A phenylalanine in a loop near the N terminus marks the binding site on the molybdopterin synthase sulfur carrier subunit from Verrucomicrobiota. The binder is a 113-residue nanobody. Every structure and outcome here is a computational prediction, and no binding has been measured.

Target: MQITILYFAQLAELAGKTEEQRHVDSSSVEQLYHSLKEDYTFPHSFDAIQVAINHELTPEGRPLQDGDTLTFLPPMTGG

Starting nanobody: DVQLVESGGGLVQPGGSLRLSCAASESIFRDNFLAWYRQGPGEQRELVAVITDEGIEFYADSVKGRFTISRDNAKNMVYLLMSNLRPEDTAVYYCNRLNSEPWGQGTQVTVSS

Numbering runs sequentially along each chain, without an antibody scheme. Substitutions are always in the nanobody, and each variant is built on and compared with the best design so far.

At the start, CDR1 meets target Phe8, Ala9, Leu73 and Met76. CDR2 reaches from target Phe8 to His55 and Leu57, while CDR3 lies against target Leu73 and Met76.

## Position 54

p.Glu54Asp leaves predicted affinity about the same and is not kept. In CDR2, Glu54 has no stable target contact, and the shorter Asp, also acidic, only grazes target Phe8.

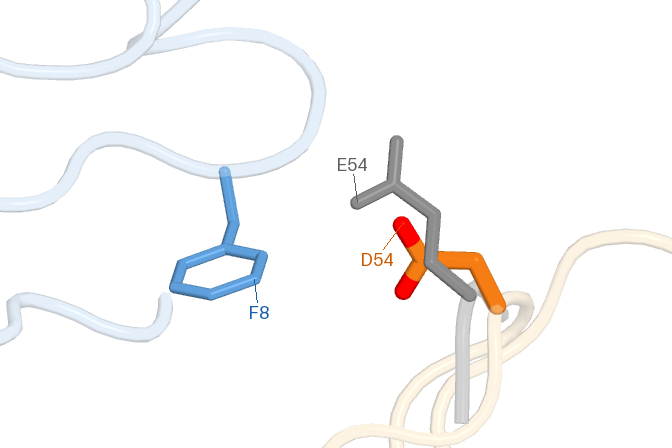
p.Glu54Asp beside target Phe8, with the old side chain gray, the new one orange and target residues blue. In every panel, a dashed line is a polar contact in that particular model; some don't hold up in repeat predictions, and the text doesn't count them.

## Position 57

With p.Glu57Pro, the prediction is level and the best design so far stands. Either CDR2 residue merely brushes target His55, which may explain the tolerance, although binder Leu98 loses contact with target Leu73.

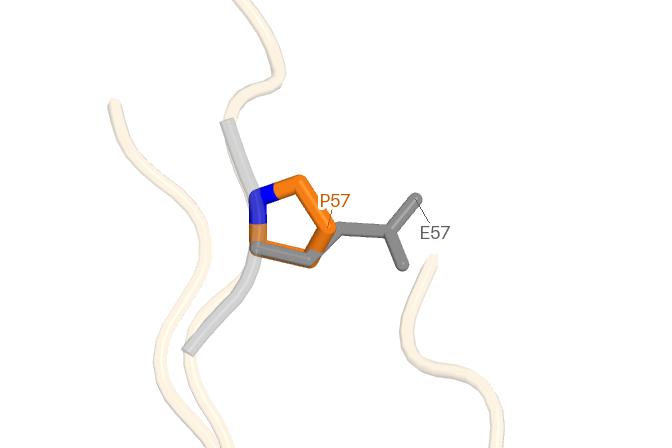
p.Glu57Pro, with no target residue near enough to draw.

## Position 59

p.Tyr59Leu makes no clear difference to expected affinity and is set aside. This CDR2 residue keeps its backbone hydrogen bond to target Leu57 but loses the one to His55. Main-chain bonding probably depends little on the aromatic ring.

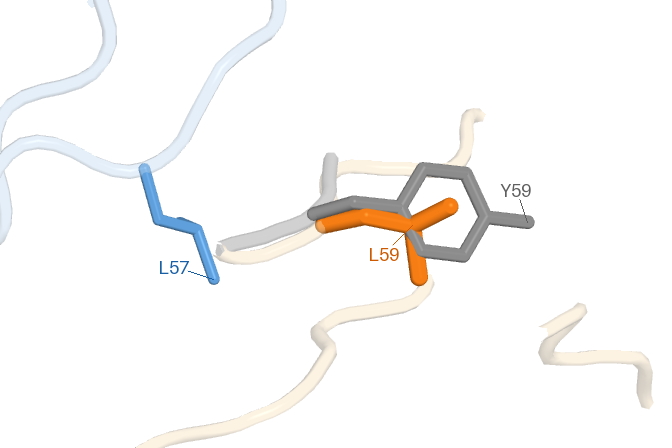
p.Tyr59Leu beside target Leu57.

## Positions 50 and 59

p.Val50Ser + p.Tyr59Ile comes out far behind in the prediction, with no reliable docking. Ser removes the hydrophobic side chain that CDR2 Val50 rests on target Leu57, and β-branched Ile might disturb the backbone bonds to target His55 and Leu57. Either could be responsible.

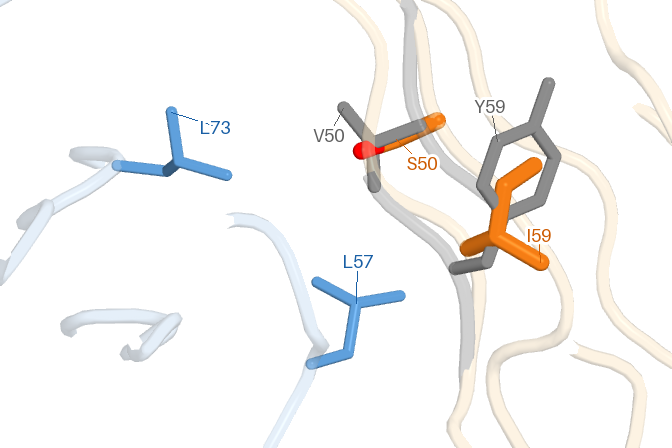
p.Val50Ser + p.Tyr59Ile overlaid on the earlier pose, near target Leu57 and Leu73.

## Position 33

p.Phe33Leu is expected to enhance affinity and becomes the best design so far. In CDR1, Phe33 touches target Phe8, Ala9, Leu73 and Met76, whereas Leu keeps only Leu73 and Met76. Binder Leu98 gains a backbone hydrogen bond to target Met76. The smaller hydrophobic side chain may let the neighbouring loops settle better.

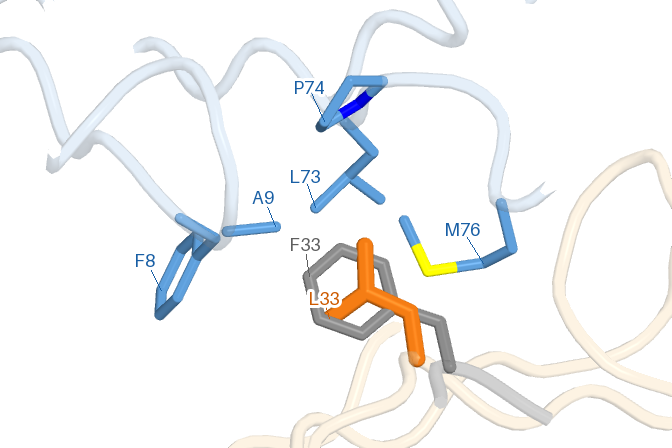
p.Phe33Leu among target Phe8, Ala9, Leu73, Pro74 and Met76.

## Positions 57 and 58

p.Glu57Tyr + p.Phe58Asn is expected to reduce affinity sharply, and no dependable complex emerges. Binder Glu57 only skims target His55, but its CDR2 neighbour Phe58 sits among target Phe8, Ala52, His55, Leu57, Thr71 and Leu73. Putting small, polar Asn in that largely hydrophobic pocket is the likelier cause, though it is not tested alone.

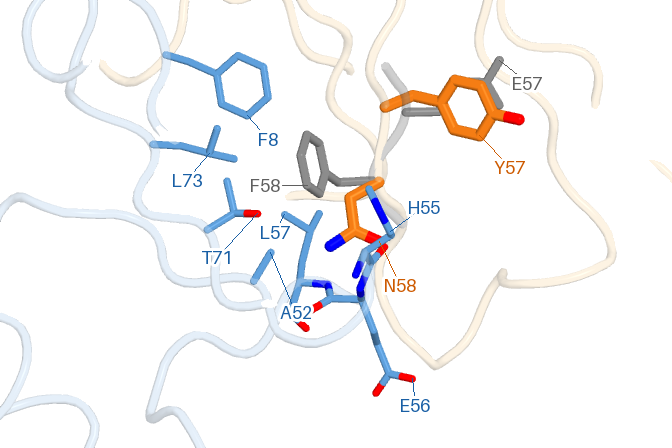
p.Glu57Tyr + p.Phe58Asn overlaid on the earlier pose, near target Phe8, His55, Leu57 and Leu73.

## Position 56

p.Ile56Lys falls behind in the prediction. Lys still lies against target Phe8, but brings charge to a nonpolar CDR2 contact. Binder Asn99 gains a hydrogen bond to the backbone of target Ala48 while leaving Pro75. Binder Leu33 loses its contact with target Met76, and Leu98 its backbone bond there. These losses may outweigh the gain.

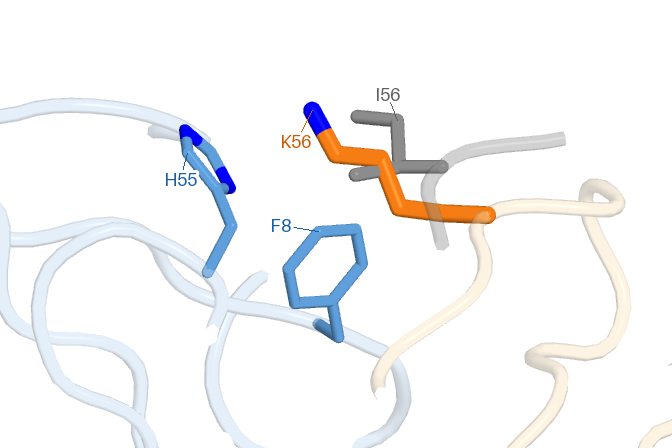
p.Ile56Lys beside target Phe8 and His55.

## Positions 33 and 50

Predicted affinity drops steeply with p.Leu33Asp + p.Val50Thr, and the binding mode is uncertain. Binder Leu33 had covered target Leu73 and Met76, and Val50 target Leu57 and Leu73. Both replacements put polar groups against hydrophobic surface, a plausible cost that cannot be divided between them.

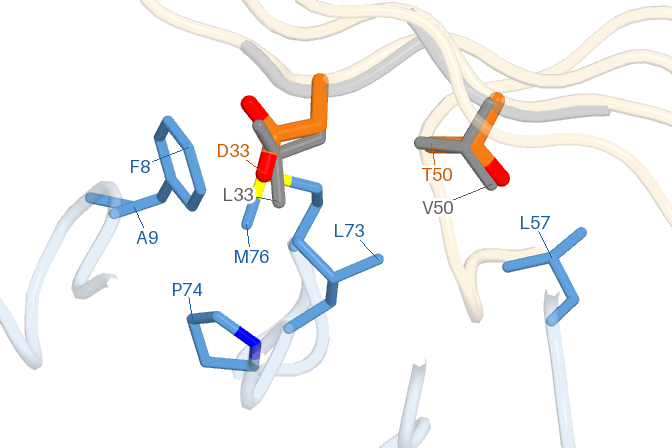
p.Leu33Asp + p.Val50Thr overlaid on the earlier pose, near target Leu57, Leu73 and Met76.

## Position 56

p.Ile56Met comes out even in the prediction and is not adopted. Met keeps the contact with target Phe8 and also reaches His55. Together with the Lys result, this suggests that hydrophobic character matters more here than exact shape.

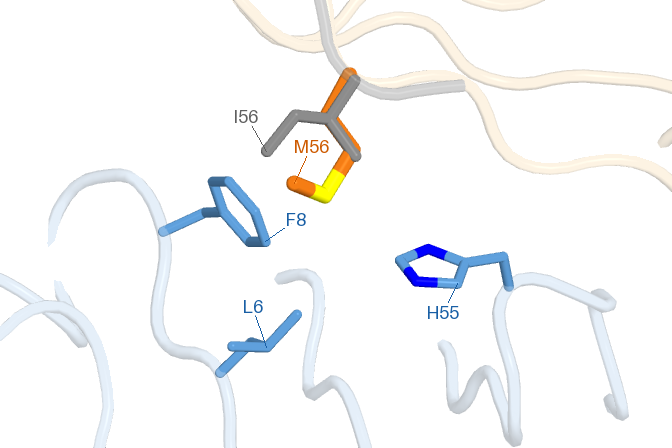
p.Ile56Met near target Leu6, Phe8 and His55.

## Position 33

p.Leu33Thr is expected to reduce affinity greatly. Thr holds no lasting target contact where Leu reached target Leu73 and Met76, and binder Val50 also loses target Leu73. Thr is probably too short and polar for this spot.

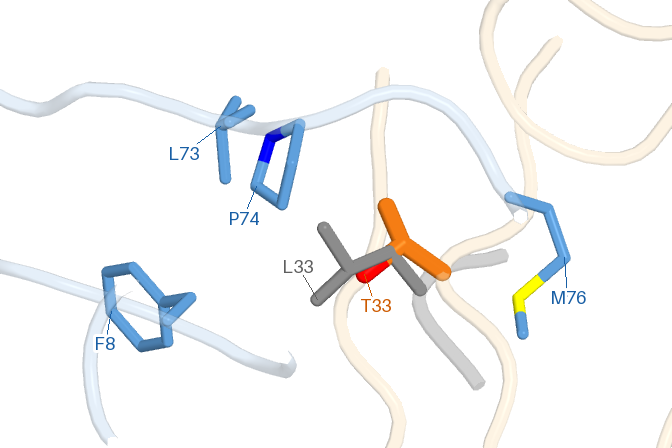
p.Leu33Thr near target Phe8, Leu73, Pro74 and Met76.

## Positions 33 and 52

The prediction puts p.Leu33Gln + p.Thr52Val far behind. Gln keeps target Met76 but loses Leu73, and binder Leu98 loses its backbone bond to Met76. In CDR2, Val52 meets target Phe8 just as Thr did. The polar amide at 33 is therefore the main suspect, although the pair does not isolate it.

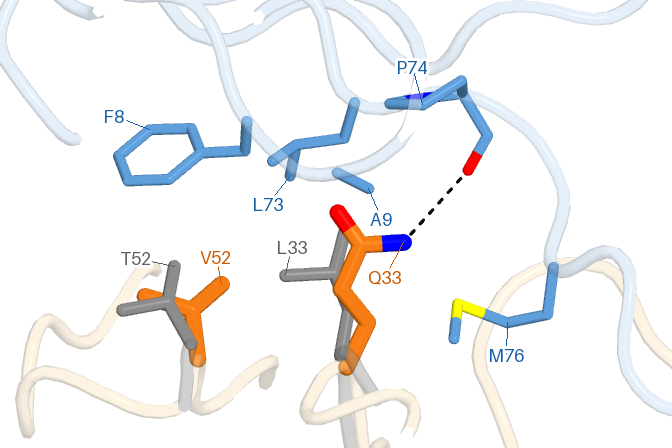
p.Leu33Gln + p.Thr52Val near target Phe8, Leu73 and Met76.

## Positions 33 and 98

p.Leu33Phe + p.Leu98Met is expected to reduce affinity. The restored Phe touches target Phe8, Ala9, Leu73 and Pro74 but not Met76. In CDR3, Met98 keeps target Leu73 and adds Gln50, yet lacks the backbone bond to Met76. Binder Asn99 also leaves target Pro75. Broader contact seems not to compensate for a looser hold on the target's tail.

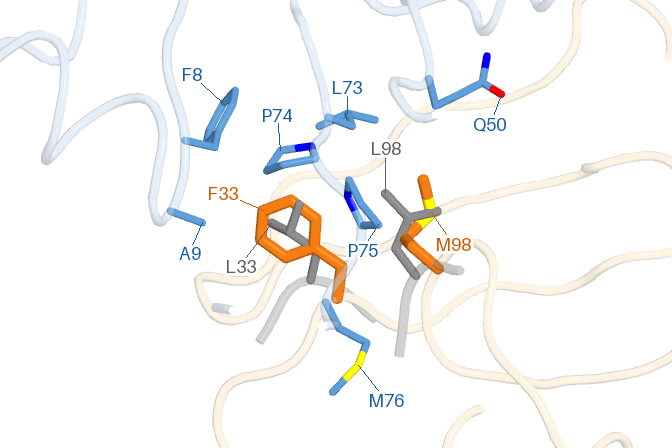
p.Leu33Phe + p.Leu98Met near target Phe8, Gln50, Leu73 and Met76.

## Positions 30 and 33

p.Arg30Ser + p.Leu33Phe comes out behind in the prediction. Neither Arg nor Ser at CDR1 position 30 engages the target consistently. Phe33 trades target Met76 for Phe8 and Ala9 while keeping Leu73. Binder Val50 loses target Leu73, Leu98 its bond to Met76, and Asn99 its contact with Pro75. This fits the earlier preference for Leu33.

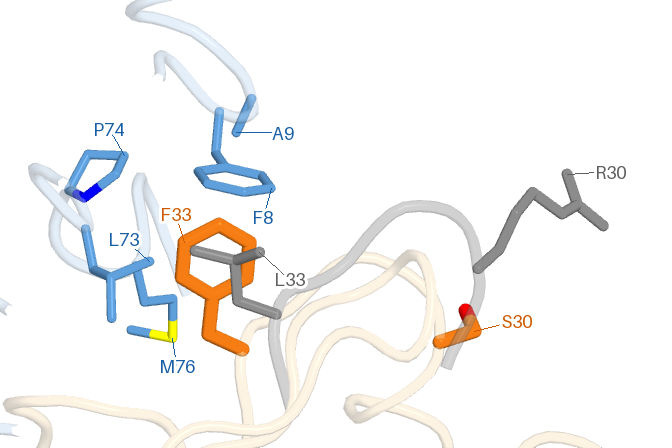
p.Arg30Ser + p.Leu33Phe near target Phe8, Ala9, Leu73 and Met76.

## Positions 54 and 97

p.Glu54Val + p.Arg97Pro comes out ahead in the prediction, and both substitutions join Leu33 in the best design so far. Val54 rests on target Phe8, which Glu only grazed. In CDR3, Pro97 retains Arg's contact with target Met76 and adds a backbone hydrogen bond to it.

Binder Asp53 now meets target Ala9, and Leu98 replaces Asn99 against target Pro75. Binder Leu33 loses target Met76, and Leu98 its bond there. Better nonpolar cover and a stiffer CDR3 could both help, but neither substitution can be credited alone.

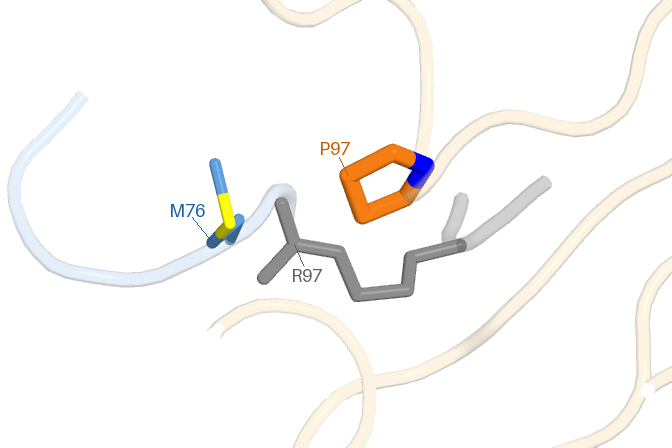
p.Arg97Pro beside target Met76.

## Position 58

A large loss of affinity is predicted for p.Phe58Trp, which finds no convincing placement. The bulkier indole probably cannot fit where Phe sits among target Phe8, Ala52, His55, Leu57, Thr71 and Leu73.

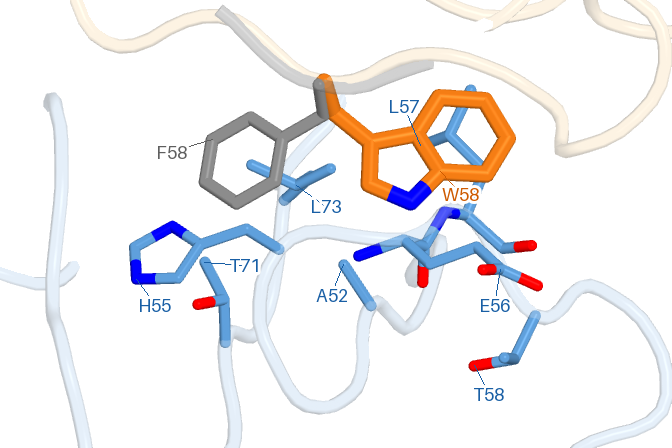
p.Phe58Trp overlaid on the earlier pose, near target Ala52, His55, Leu57, Thr71 and Leu73.

## Position 99

p.Asn99Ser is expected to enhance affinity and is carried into the best design so far. In CDR3, Asn99 has no persistent contact by this stage, while Ser lightly touches target Pro75 and Met76. Binder Leu98 shifts from target Pro75 to Pro74. These small changes do not clearly explain the gain.

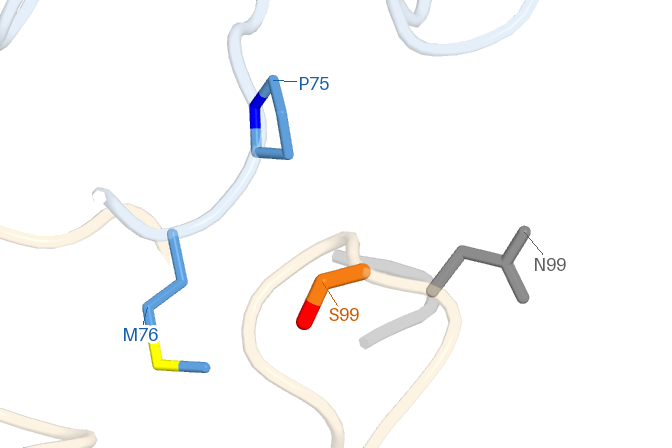
p.Asn99Ser beside target Pro75 and Met76.

## Position 58

p.Phe58Tyr lands far behind in the prediction, without a trustworthy pose. Tyr adds only a hydroxyl, so the pocket around target Ala52, Leu57 and Leu73 may lack room or a hydrogen-bond partner for it.

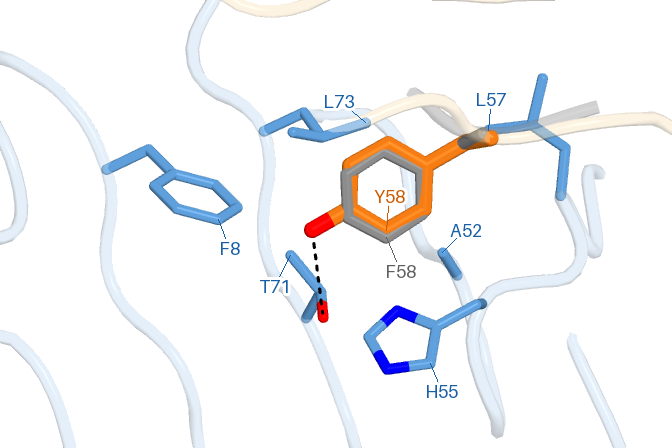
p.Phe58Tyr among target Phe8, Ala52, His55, Leu57, Thr71 and Leu73.

## Positions 58 and 97

p.Phe58Leu + p.Pro97Gly is expected to reduce affinity substantially. Leu58 keeps target Ala52, His55 and Leu57 but loses Phe8, Thr71 and Leu73. Flexible Gly97 gives up both the contact and the backbone bond with target Met76.

The nanobody shifts, bringing its Leu33 to target Phe8, Tyr37 to Met76 and the Tyr59 backbone to His55. Binder Ile28 and Asn32 leave target Met76, and Leu33 leaves Pro74. An underfilled pocket and a looser CDR3 may both contribute.

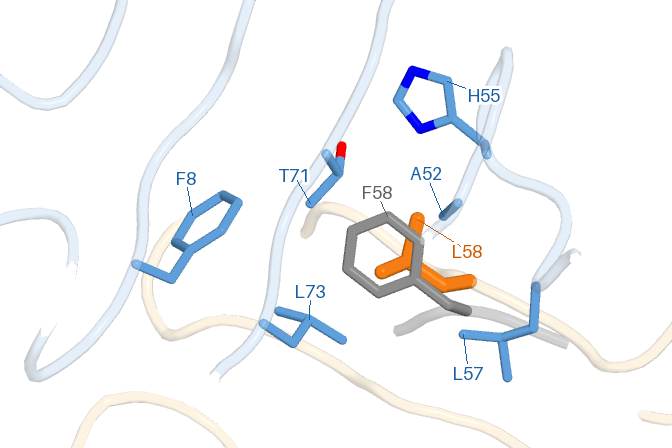
p.Phe58Leu among target Phe8, Ala52, His55, Leu57, Thr71 and Leu73.

## Positions 53 and 58

p.Asp53Phe + p.Phe58Met comes out far behind in the prediction. In CDR2, Asp53 touches target Ala9 and hydrogen-bonds to its backbone, whereas Phe makes no regular contact. Met58 keeps the pocket contacts except target Phe8.

The pose moves, with binder Ile56 reaching target His55 and Lys64 reaching Glu56. Binder Ile28 loses target Met76, and Leu33 loses Leu73 and Pro74. The missing hydrogen bond, the missing ring at 58, or both could be the cause.

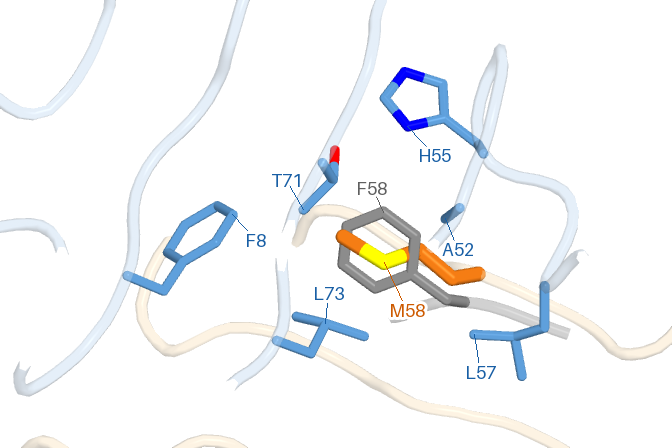
p.Asp53Phe + p.Phe58Met, showing position 58 near target Phe8, Ala52, His55, Leu57 and Leu73.

## The resulting design

The overall best design carries p.Phe33Leu + p.Glu54Val + p.Arg97Pro + p.Asn99Ser. It comes out far ahead of the start in the prediction, with a confidently modelled interface.

Final nanobody: DVQLVESGGGLVQPGGSLRLSCAASESIFRDNLLAWYRQGPGEQRELVAVITDVGIEFYADSVKGRFTISRDNAKNMVYLLMSNLRPEDTAVYYCNPLSSEPWGQGTQVTVSS

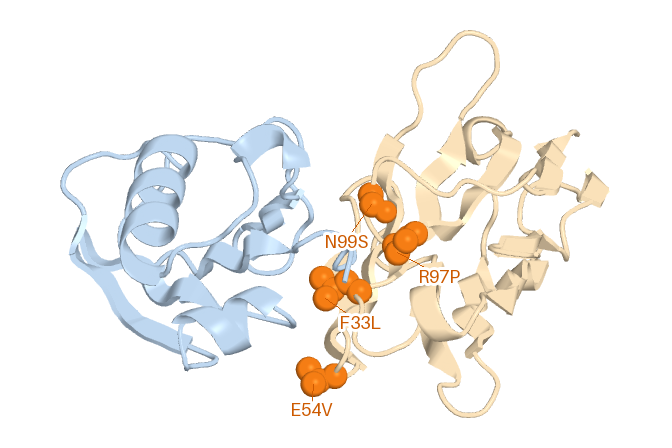
The final complex, with the target pale blue, the nanobody pale orange and side chains that differ from the start as orange spheres.

## What the target wants

The predictions favor a mostly hydrophobic interface centred on binder Phe58, in the pocket formed by target Phe8, Ala52, His55, Leu57, Thr71 and Leu73. At binder position 33 they favor Leu against target Leu73 and Pro74, with Val50 covering target Leu57 and Leu73. Target Phe8 suits nonpolar neighbours: Ile or Met at binder position 56 and possibly Val at 54.

Hydrogen bonds to the target backbone frame this core, from binder Asp53 to Ala9, Tyr59 to Leu57 and Pro97 to Met76. Along the target's tail, the favored CDR3 has Pro97, introduced together with Val54, followed by Leu98 and a small Ser99.

The predictions argue against Trp or Tyr at 58, Phe or Thr at 33, and Lys at 56. Smaller residues at 58, polar ones at 50, and Asp or Gln at 33 also look unfavorable, though they appear only in paired substitutions.